# Shaping a nanobody against a TlpA family reductase

An aspartate sits on a helix of our target, a bacterial TlpA family protein disulfide reductase, about one turn from an arginine. That helix, the end of another and a short nonpolar loop make up most of the site facing the nanobody.

Target sequence: MKRFWIIAVIAGLAYIAWSAFHFYTRPKVGESAPAFVLKDLSGREVAFPGEDPSPAIIHFWATWCGQCMSELISFNRFYDVYSNKGLKIFAISIDEEKQAVEAVMENMGFAFPVLLDSKGTASDLYRNVGVPETVIINSEGIIFERFVGAADWNSEKLHATIDTLFLRNGGKNVPEDKGTQGR

Starting nanobody: QVQLVETGGGLVQAGGSLRLSCAASGSTSSLKSMGWFRQAPGKEREFVATIFWIDGDTYYADSVKGRFTISRDNGKNMVYLQMHSLKPEDTAIYYCAAAKLMTTGNEGKYDYWGQGTQVTVSS

A model of the two together, with the target as the first chain:
Amino acid sequence: MKRFWIIAVIAGLAYIAWSAFHFYTRPKVGESAPAFVLKDLSGREVAFPGEDPSPAIIHFWATWCGQCMSELISFNRFYDVYSNKGLKIFAISIDEEKQAVEAVMENMGFAFPVLLDSKGTASDLYRNVGVPETVIINSEGIIFERFVGAADWNSEKLHATIDTLFLRNGGKNVPEDKGTQGR
Amino acid sequence: QVQLVETGGGLVQAGGSLRLSCAASGSTSSLKSMGWFRQAPGKEREFVATIFWIDGDTYYADSVKGRFTISRDNGKNMVYLQMHSLKPEDTAIYYCAAAKLMTTGNEGKYDYWGQGTQVTVSS
Repeated sequence: MKRFWIIAVIAGLAYIAWSAFHFYTRPKVGESAPAFVLKDLSGREVAFPGEDPSPAIIHFWATWCGQCMSELISFNRFYDVYSNKGLKIFAISIDEEKQAVEAVMENMGFAFPVLLDSKGTASDLYRNVGVPETVIINSEGIIFERFVGAADWNSEKLHATIDTLFLRNGGKNVPEDKGTQGR
Repeated sequence: QVQLVETGGGLVQAGGSLRLSCAASGSTSSLKSMGWFRQAPGKEREFVATIFWIDGDTYYADSVKGRFTISRDNGKNMVYLQMHSLKPEDTAIYYCAAAKLMTTGNEGKYDYWGQGTQVTVSS
């Protein structure tokens, strides 16, 4: 009786401590983005970071997530615009079943490639707290911005933010503003 | 397989209007987007406009925004390009294209292409 009660209290405290540790150790703006290797829908391994330095977006989603599904058309357009400009886009599904992801991708005709995180490996590294969640990473591998929830992927403000990642400073300091070229 | 046939090309004076049509036949239920590309003499083929089947959303190259309108019929068999305020630089062969993916300006993603129709804008 007393031993059972003590074990239950210790287990409860350990859970609270673990939850607090995971919350406070989330990769933050200004920190290096965790590396991972995941499989795409064809079973090929895809690594982040890639061989060459580049800006990247990590986007966590799931087929059962209503907010995720409501933004995927806008996200697909964003992919269509930026994928050939050197932005690496890692759309990571946390679905347990590959077939659910395959069905959505085929039925909708989305052009972005998908990585499977069925075991939660990348989710755990990023301390993902829900979906949709986005991590924007500069060419140095540093987290530039991180947010939870759906976005308007076609907004001018978001595109302007992404465009700054291709500057020499990778979105750190604003380049010198000279409205006109000096002679 | 899908076949695309463009019609409506021709000669028009600058400032004029023209409407291109693209008829799709065959296995059209797999299509997710249809659009228009154009190629002027001595230039690379460039994106003009695309429409998505799922939501009817439209996308345009900057050079034609506000002047061109892409539309479709309810049967998903016809796509139209309404061109207004035409300029001599709009002179090109206009190609209809269709894709099984939702894509816009990436011509490598388009699965089916028409033979093209000539549009000539005289000054």

All structures and outcomes here are computed rather than measured. Each round is compared with the parent sequence, the best design so far. Substitutions are always in the binder, and numbering is sequential along each chain, not by an antibody scheme.

## Round 1: L101H

Q: With L101H, does the binder become less sticky toward the target?

A: Yes, it is predicted to be far less sticky. In the parent sequence, L101 in CDR3 rests against target G109 and A111. With histidine, the binder cannot be placed reliably, perhaps because a polar ring suits this nonpolar loop poorly. Leucine stays.

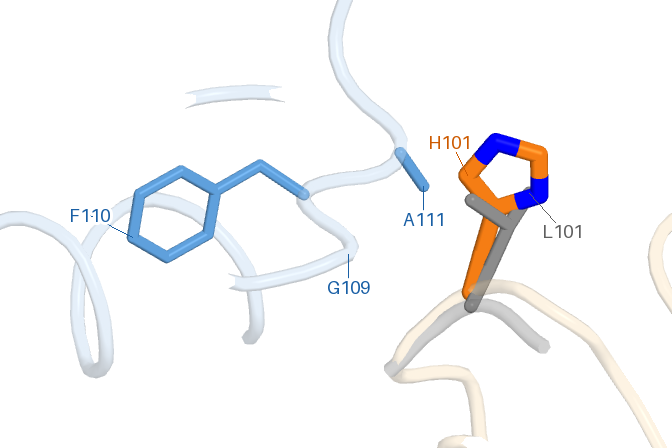
L101H beside target G109, F110 and A111, with the old side chain gray, the new one orange and target residues blue. In every panel, a dashed line is a polar contact in that particular model; a bond that most other predictions lack is treated as absent in the text.

## Round 2: Y59R

Q: If Y59R goes into the binder, is the complex more or less stable?

A: About equally stable, by prediction. Y59 in CDR2 lies against target R77. Arginine puts a second positive charge there, while binder I54 gains contact with target I73. Repulsion and new packing may offset each other. The parent sequence is kept.

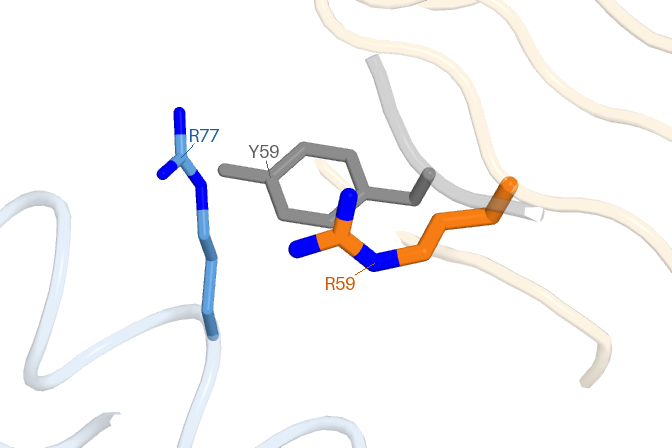
Y59R beside target R77.

## Round 3: T104R

Q: Does T104R give better affinity than the parent sequence has?

A: No, predicted affinity is far poorer. T104 in CDR3 hydrogen-bonds to target D80 through both backbone and side chain. Arginine might seem a natural partner for aspartate, but no dependable binding pose emerges, suggesting it is too long for such a close fit. Threonine remains.

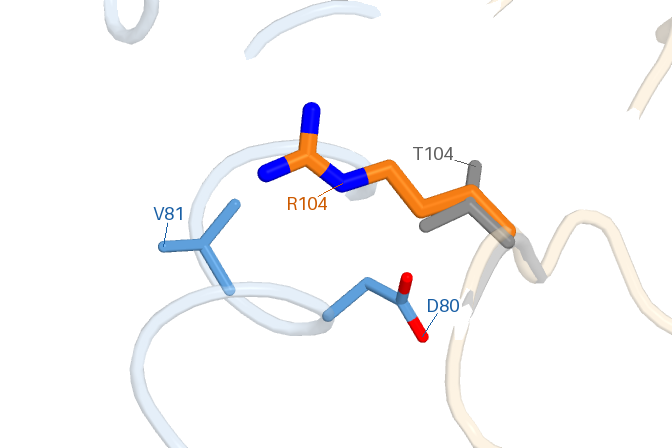
T104R near target D80 and V81.

## Round 4: T103K+T104N

Q: Would T103K+T104N outcompete the parent sequence for the target?

A: No, it is expected to lose by a wide margin. Both CDR3 threonines hydrogen-bond to target D80, and with lysine and asparagine the binder's placement becomes uncertain. The longer side chains may disrupt that bonding geometry, though neither can be blamed alone. Both are discarded.

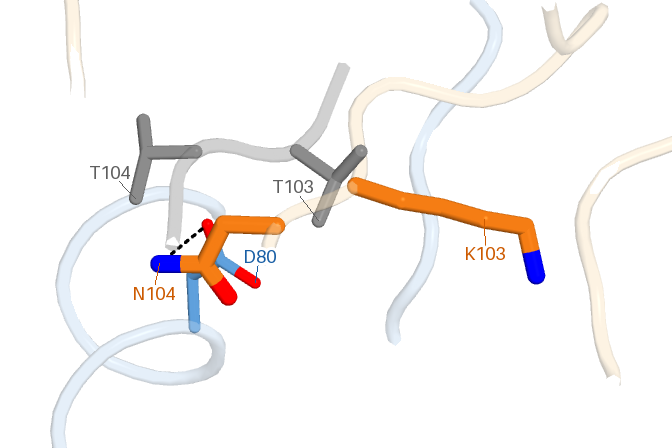
T103K+T104N around target D80.

## Round 5: T104S

Q: Does T104S make the binder less sticky?

A: No, it is predicted to become stickier. Serine keeps threonine's backbone and side-chain hydrogen bonds to target D80. Elsewhere, binder K32 gains a hydrogen bond to the backbone of target N107, and binder M102 settles against target N76. Shedding a methyl group while keeping the hydroxyl may let the loop seat better. T104S joins the parent sequence.

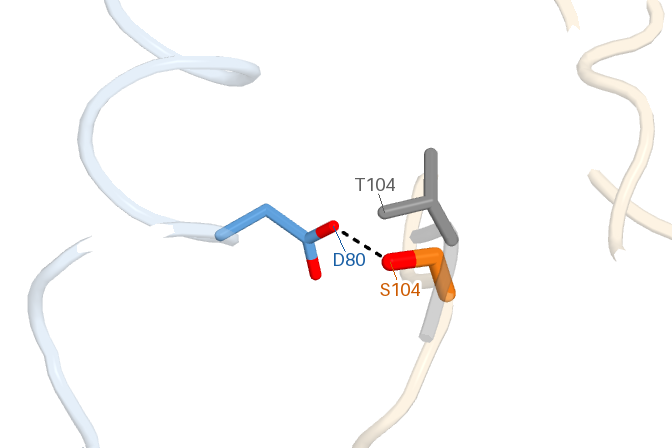
T104S next to target D80.

## Round 6: N106Y

Q: With N106Y in the binder, is the complex more or less stable?

A: Less stable, as modelled. N106 in CDR3 only grazes target N84, whereas tyrosine presses against it. However, binder K32 loses its packing with target M108, as does binder M102 with target N76. The ring may win its contact by shifting the rest of the interface. Asparagine stays.

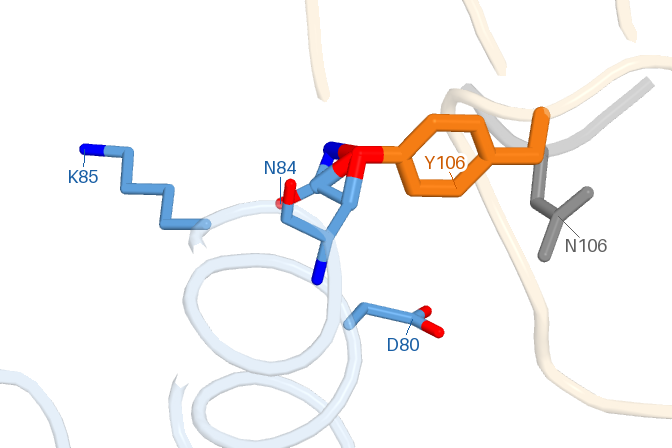
N106Y with target D80, N84 and K85.

## Round 7: K32N+M102L

Q: Does K32N+M102L improve on the parent sequence's affinity?

A: No, computed affinity is much poorer. K32 in CDR1 bonds to the backbone of target N107 and lies along target M108 and G109. M102 in CDR3 nestles against target N76 and F110, and its backbone hydrogen-bonds to target N76 and G109. The variant has no trustworthy pose. Shorter side chains may lack the reach, but their effects cannot be separated here. Neither is kept.

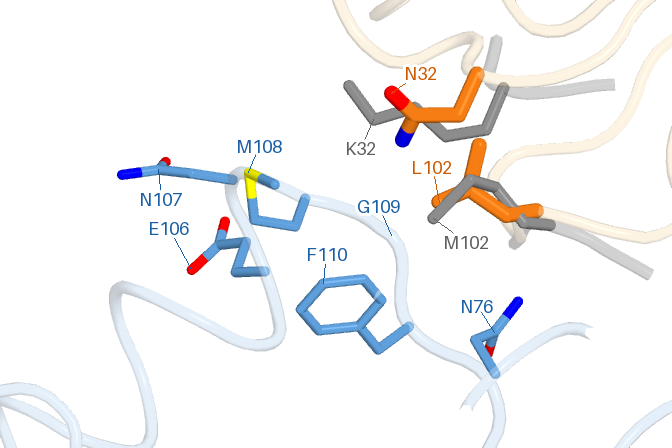
K32N+M102L among target N76, N107, M108, G109 and F110.

## Round 8: M102F+N106G

Q: Would M102F+N106G beat the parent sequence to the target?

A: No, it is predicted to lose heavily. In the parent sequence, flexible M102 fits against target N76 and F110, while binder N106 just brushes target N84. The variant finds no convincing placement. A rigid ring may crowd methionine's spot, glycine may loosen CDR3, or both. The pair is dropped.

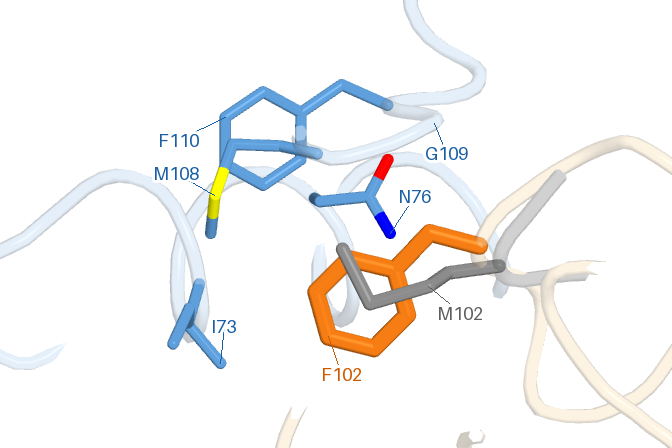
M102F with target I73, N76, M108, G109 and F110.

## Round 9: D57A+G105T

Q: With D57A+G105T, does the binder grow less sticky?

A: Yes, less sticky in the prediction. D57 in CDR2 leans on target R77 and forms a salt bridge with it, while alanine hardly reaches it. In CDR3, G105 has no consistent contact, and threonine only skims target N84. The lost charge pair is a plausible cause, though it is not tested alone. The parent sequence stands.

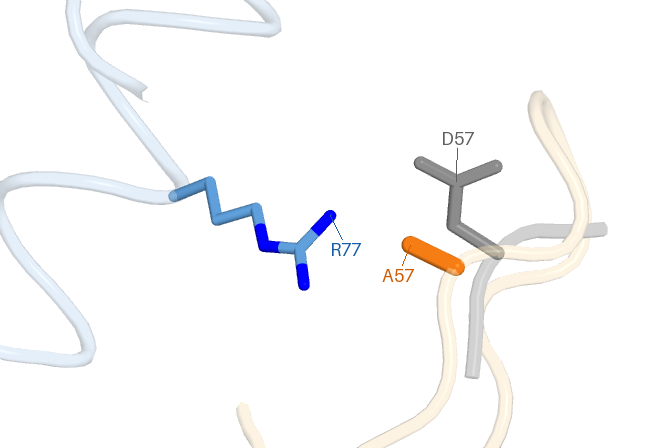
D57A beside target R77.

## Round 10: L101V+T103I

Q: If the binder takes L101V+T103I, is the complex more or less stable?

A: More stable, by prediction. Valine retains leucine's contacts with target G109 and A111 and adds target F110. Binder T103 by now scarcely meets target D80, whereas isoleucine rests against target Y79, D80 and A111. Together, these branched nonpolar side chains seem to fit the surface more closely. Both enter the parent sequence.

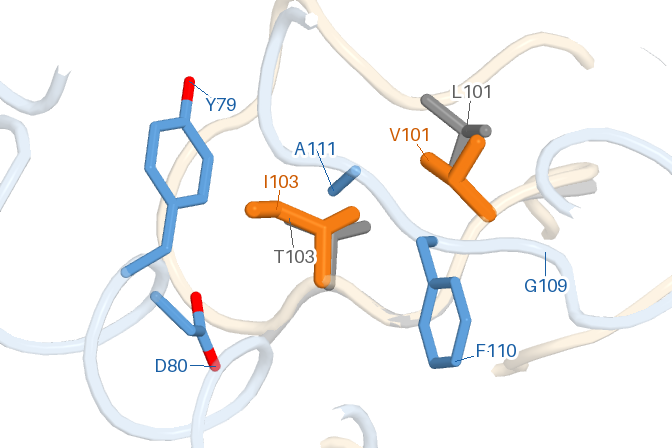
L101V+T103I with target Y79, D80, G109, F110 and A111.

## Round 11: V101D+M102F

Q: Does V101D+M102F give better affinity than the parent sequence?

A: No, predicted affinity is far poorer. Binder V101 and M102 cover the target loop around F110, and replacing them leaves no reliable pose. Burying aspartate's charge there is probably costly, and phenylalanine may fit badly, but their shares are unknown. Neither is carried forward.

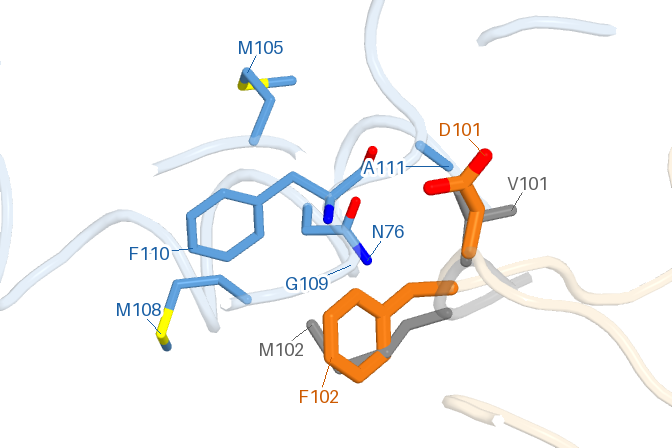
V101D+M102F laid onto the parent sequence's pose, near target N76, G109, F110 and A111.

## Round 12: S104G

Q: Would S104G outcompete the parent sequence?

A: No, it is expected to lose. Glycine preserves the backbone hydrogen bond to target D80 but gives up the one from serine's hydroxyl. This suggests that small size alone is not enough at this position. Serine stays.

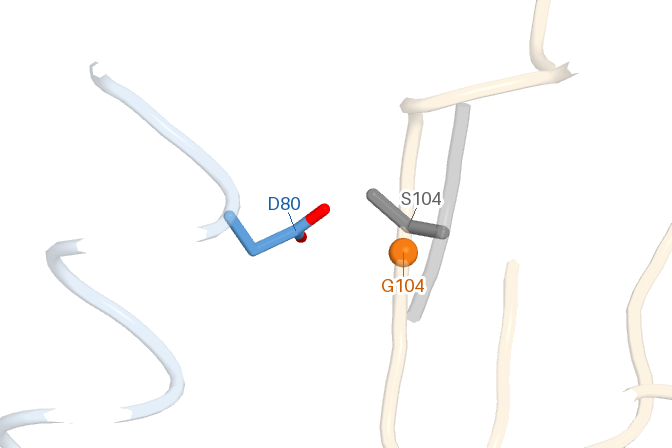
S104G next to target D80.

## Round 13: K32S

Q: Is the binder less sticky with K32S?

A: No, it is predicted to be about equally sticky. Lysine bonds to the backbone of target N107 and rests on target G109, while serine makes only glancing contact with the latter. The contacts do not explain why this costs so little. The parent sequence keeps lysine.

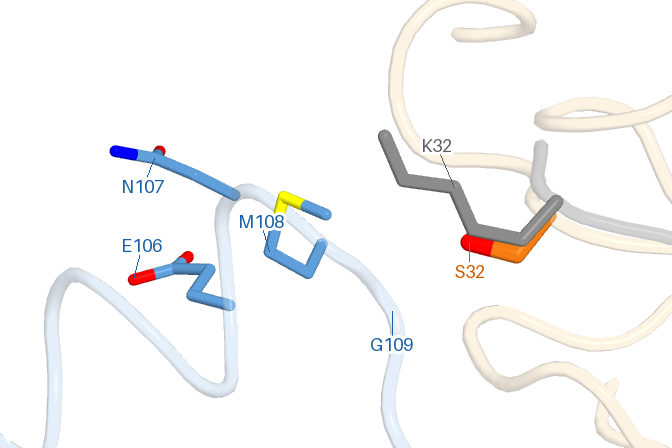
K32S beside target E106, N107, M108 and G109.

## Round 14: Y59D+S104L

Q: Does Y59D+S104L leave the complex more or less stable?

A: Much less stable, as computed. In the parent sequence, Y59 lies against target R77 and binder S104 hydrogen-bonds to target D80. The variant cannot be positioned with confidence. Leucine's bulk and missing hydroxyl would fit the earlier pattern at 104, but the new aspartate may also contribute. Both are set aside.

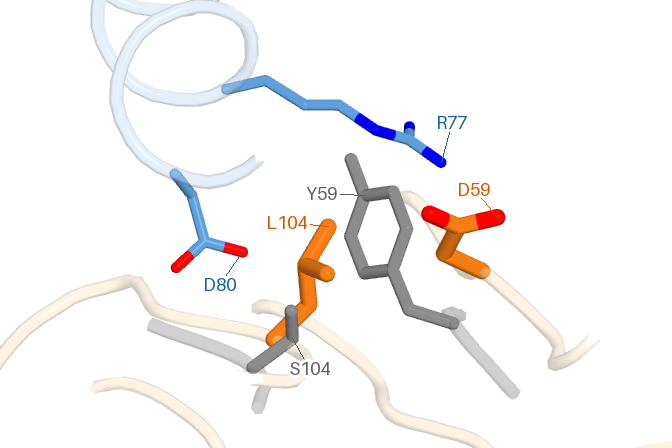
Y59D+S104L with target R77 and D80.

## Round 15: F52W+D55T

Q: Does F52W+D55T raise affinity above that of the parent sequence?

A: Yes, predicted affinity is better. In CDR2, F52 only grazes target D80, and binder D55 hardly meets target I73. Tryptophan now lies against target N76 and R77, and threonine against target I73. This added packing along the helix appears to outweigh the loss of binder K32's hydrogen bond to target N107. Both substitutions are kept, with no way to divide the credit.

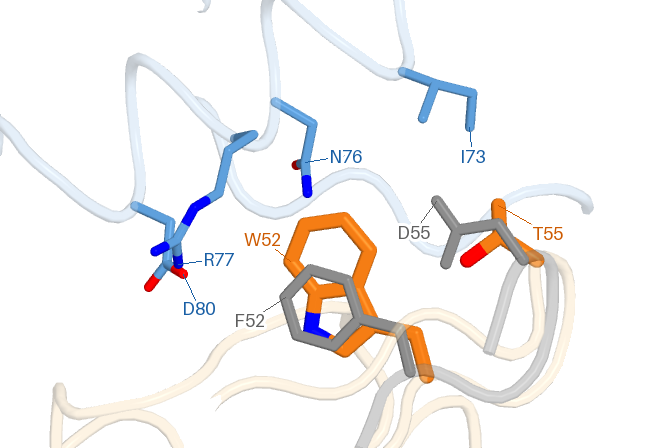
F52W+D55T along target I73, N76, R77 and D80.

## The resulting design

The best design overall carries F52W+D55T+L101V+T103I+T104S. It is predicted to bind far better than the starting nanobody, and its interface is modelled with confidence.

Final sequence: QVQLVETGGGLVQAGGSLRLSCAASGSTSSLKSMGWFRQAPGKEREFVATIWWITGDTYYADSVKGRFTISRDNGKNMVYLQMHSLKPEDTAIYYCAAAKVMISGNEGKYDYWGQGTQVTVSS

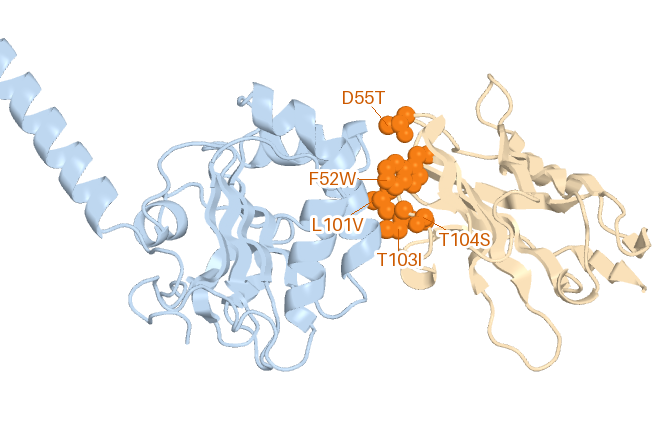
The whole final complex, with the target pale blue, the binder pale orange and side chains that differ from the start as orange spheres.

## What this target wants from a binder

The predictions favor an interface built on CDR3 positions 101 to 104. At 104, they prefer a small hydroxyl-bearing side chain: serine, which in the final design hydrogen-bonds to target D80 and R77, does better than threonine or glycine. At 101 and 103 they favor valine and isoleucine as a pair, the first over target G109, F110 and A111 and the second against target D80. Methionine at 102 contacts target I73 and F110 while its backbone bonds to target N76 and G109. It seems worth keeping, although it is never replaced alone.

In CDR2, the predictions favor tryptophan at 52 together with threonine at 55, covering target I73, N76 and R77. Binder D57 may be worth preserving too, while positions 32 and 59 each tolerate the lone substitution tried.

They disfavor polar or charged residues at 101, bulk or a missing hydroxyl at 104, and a large ring at 106 that gains contact at the edge while packing is lost elsewhere.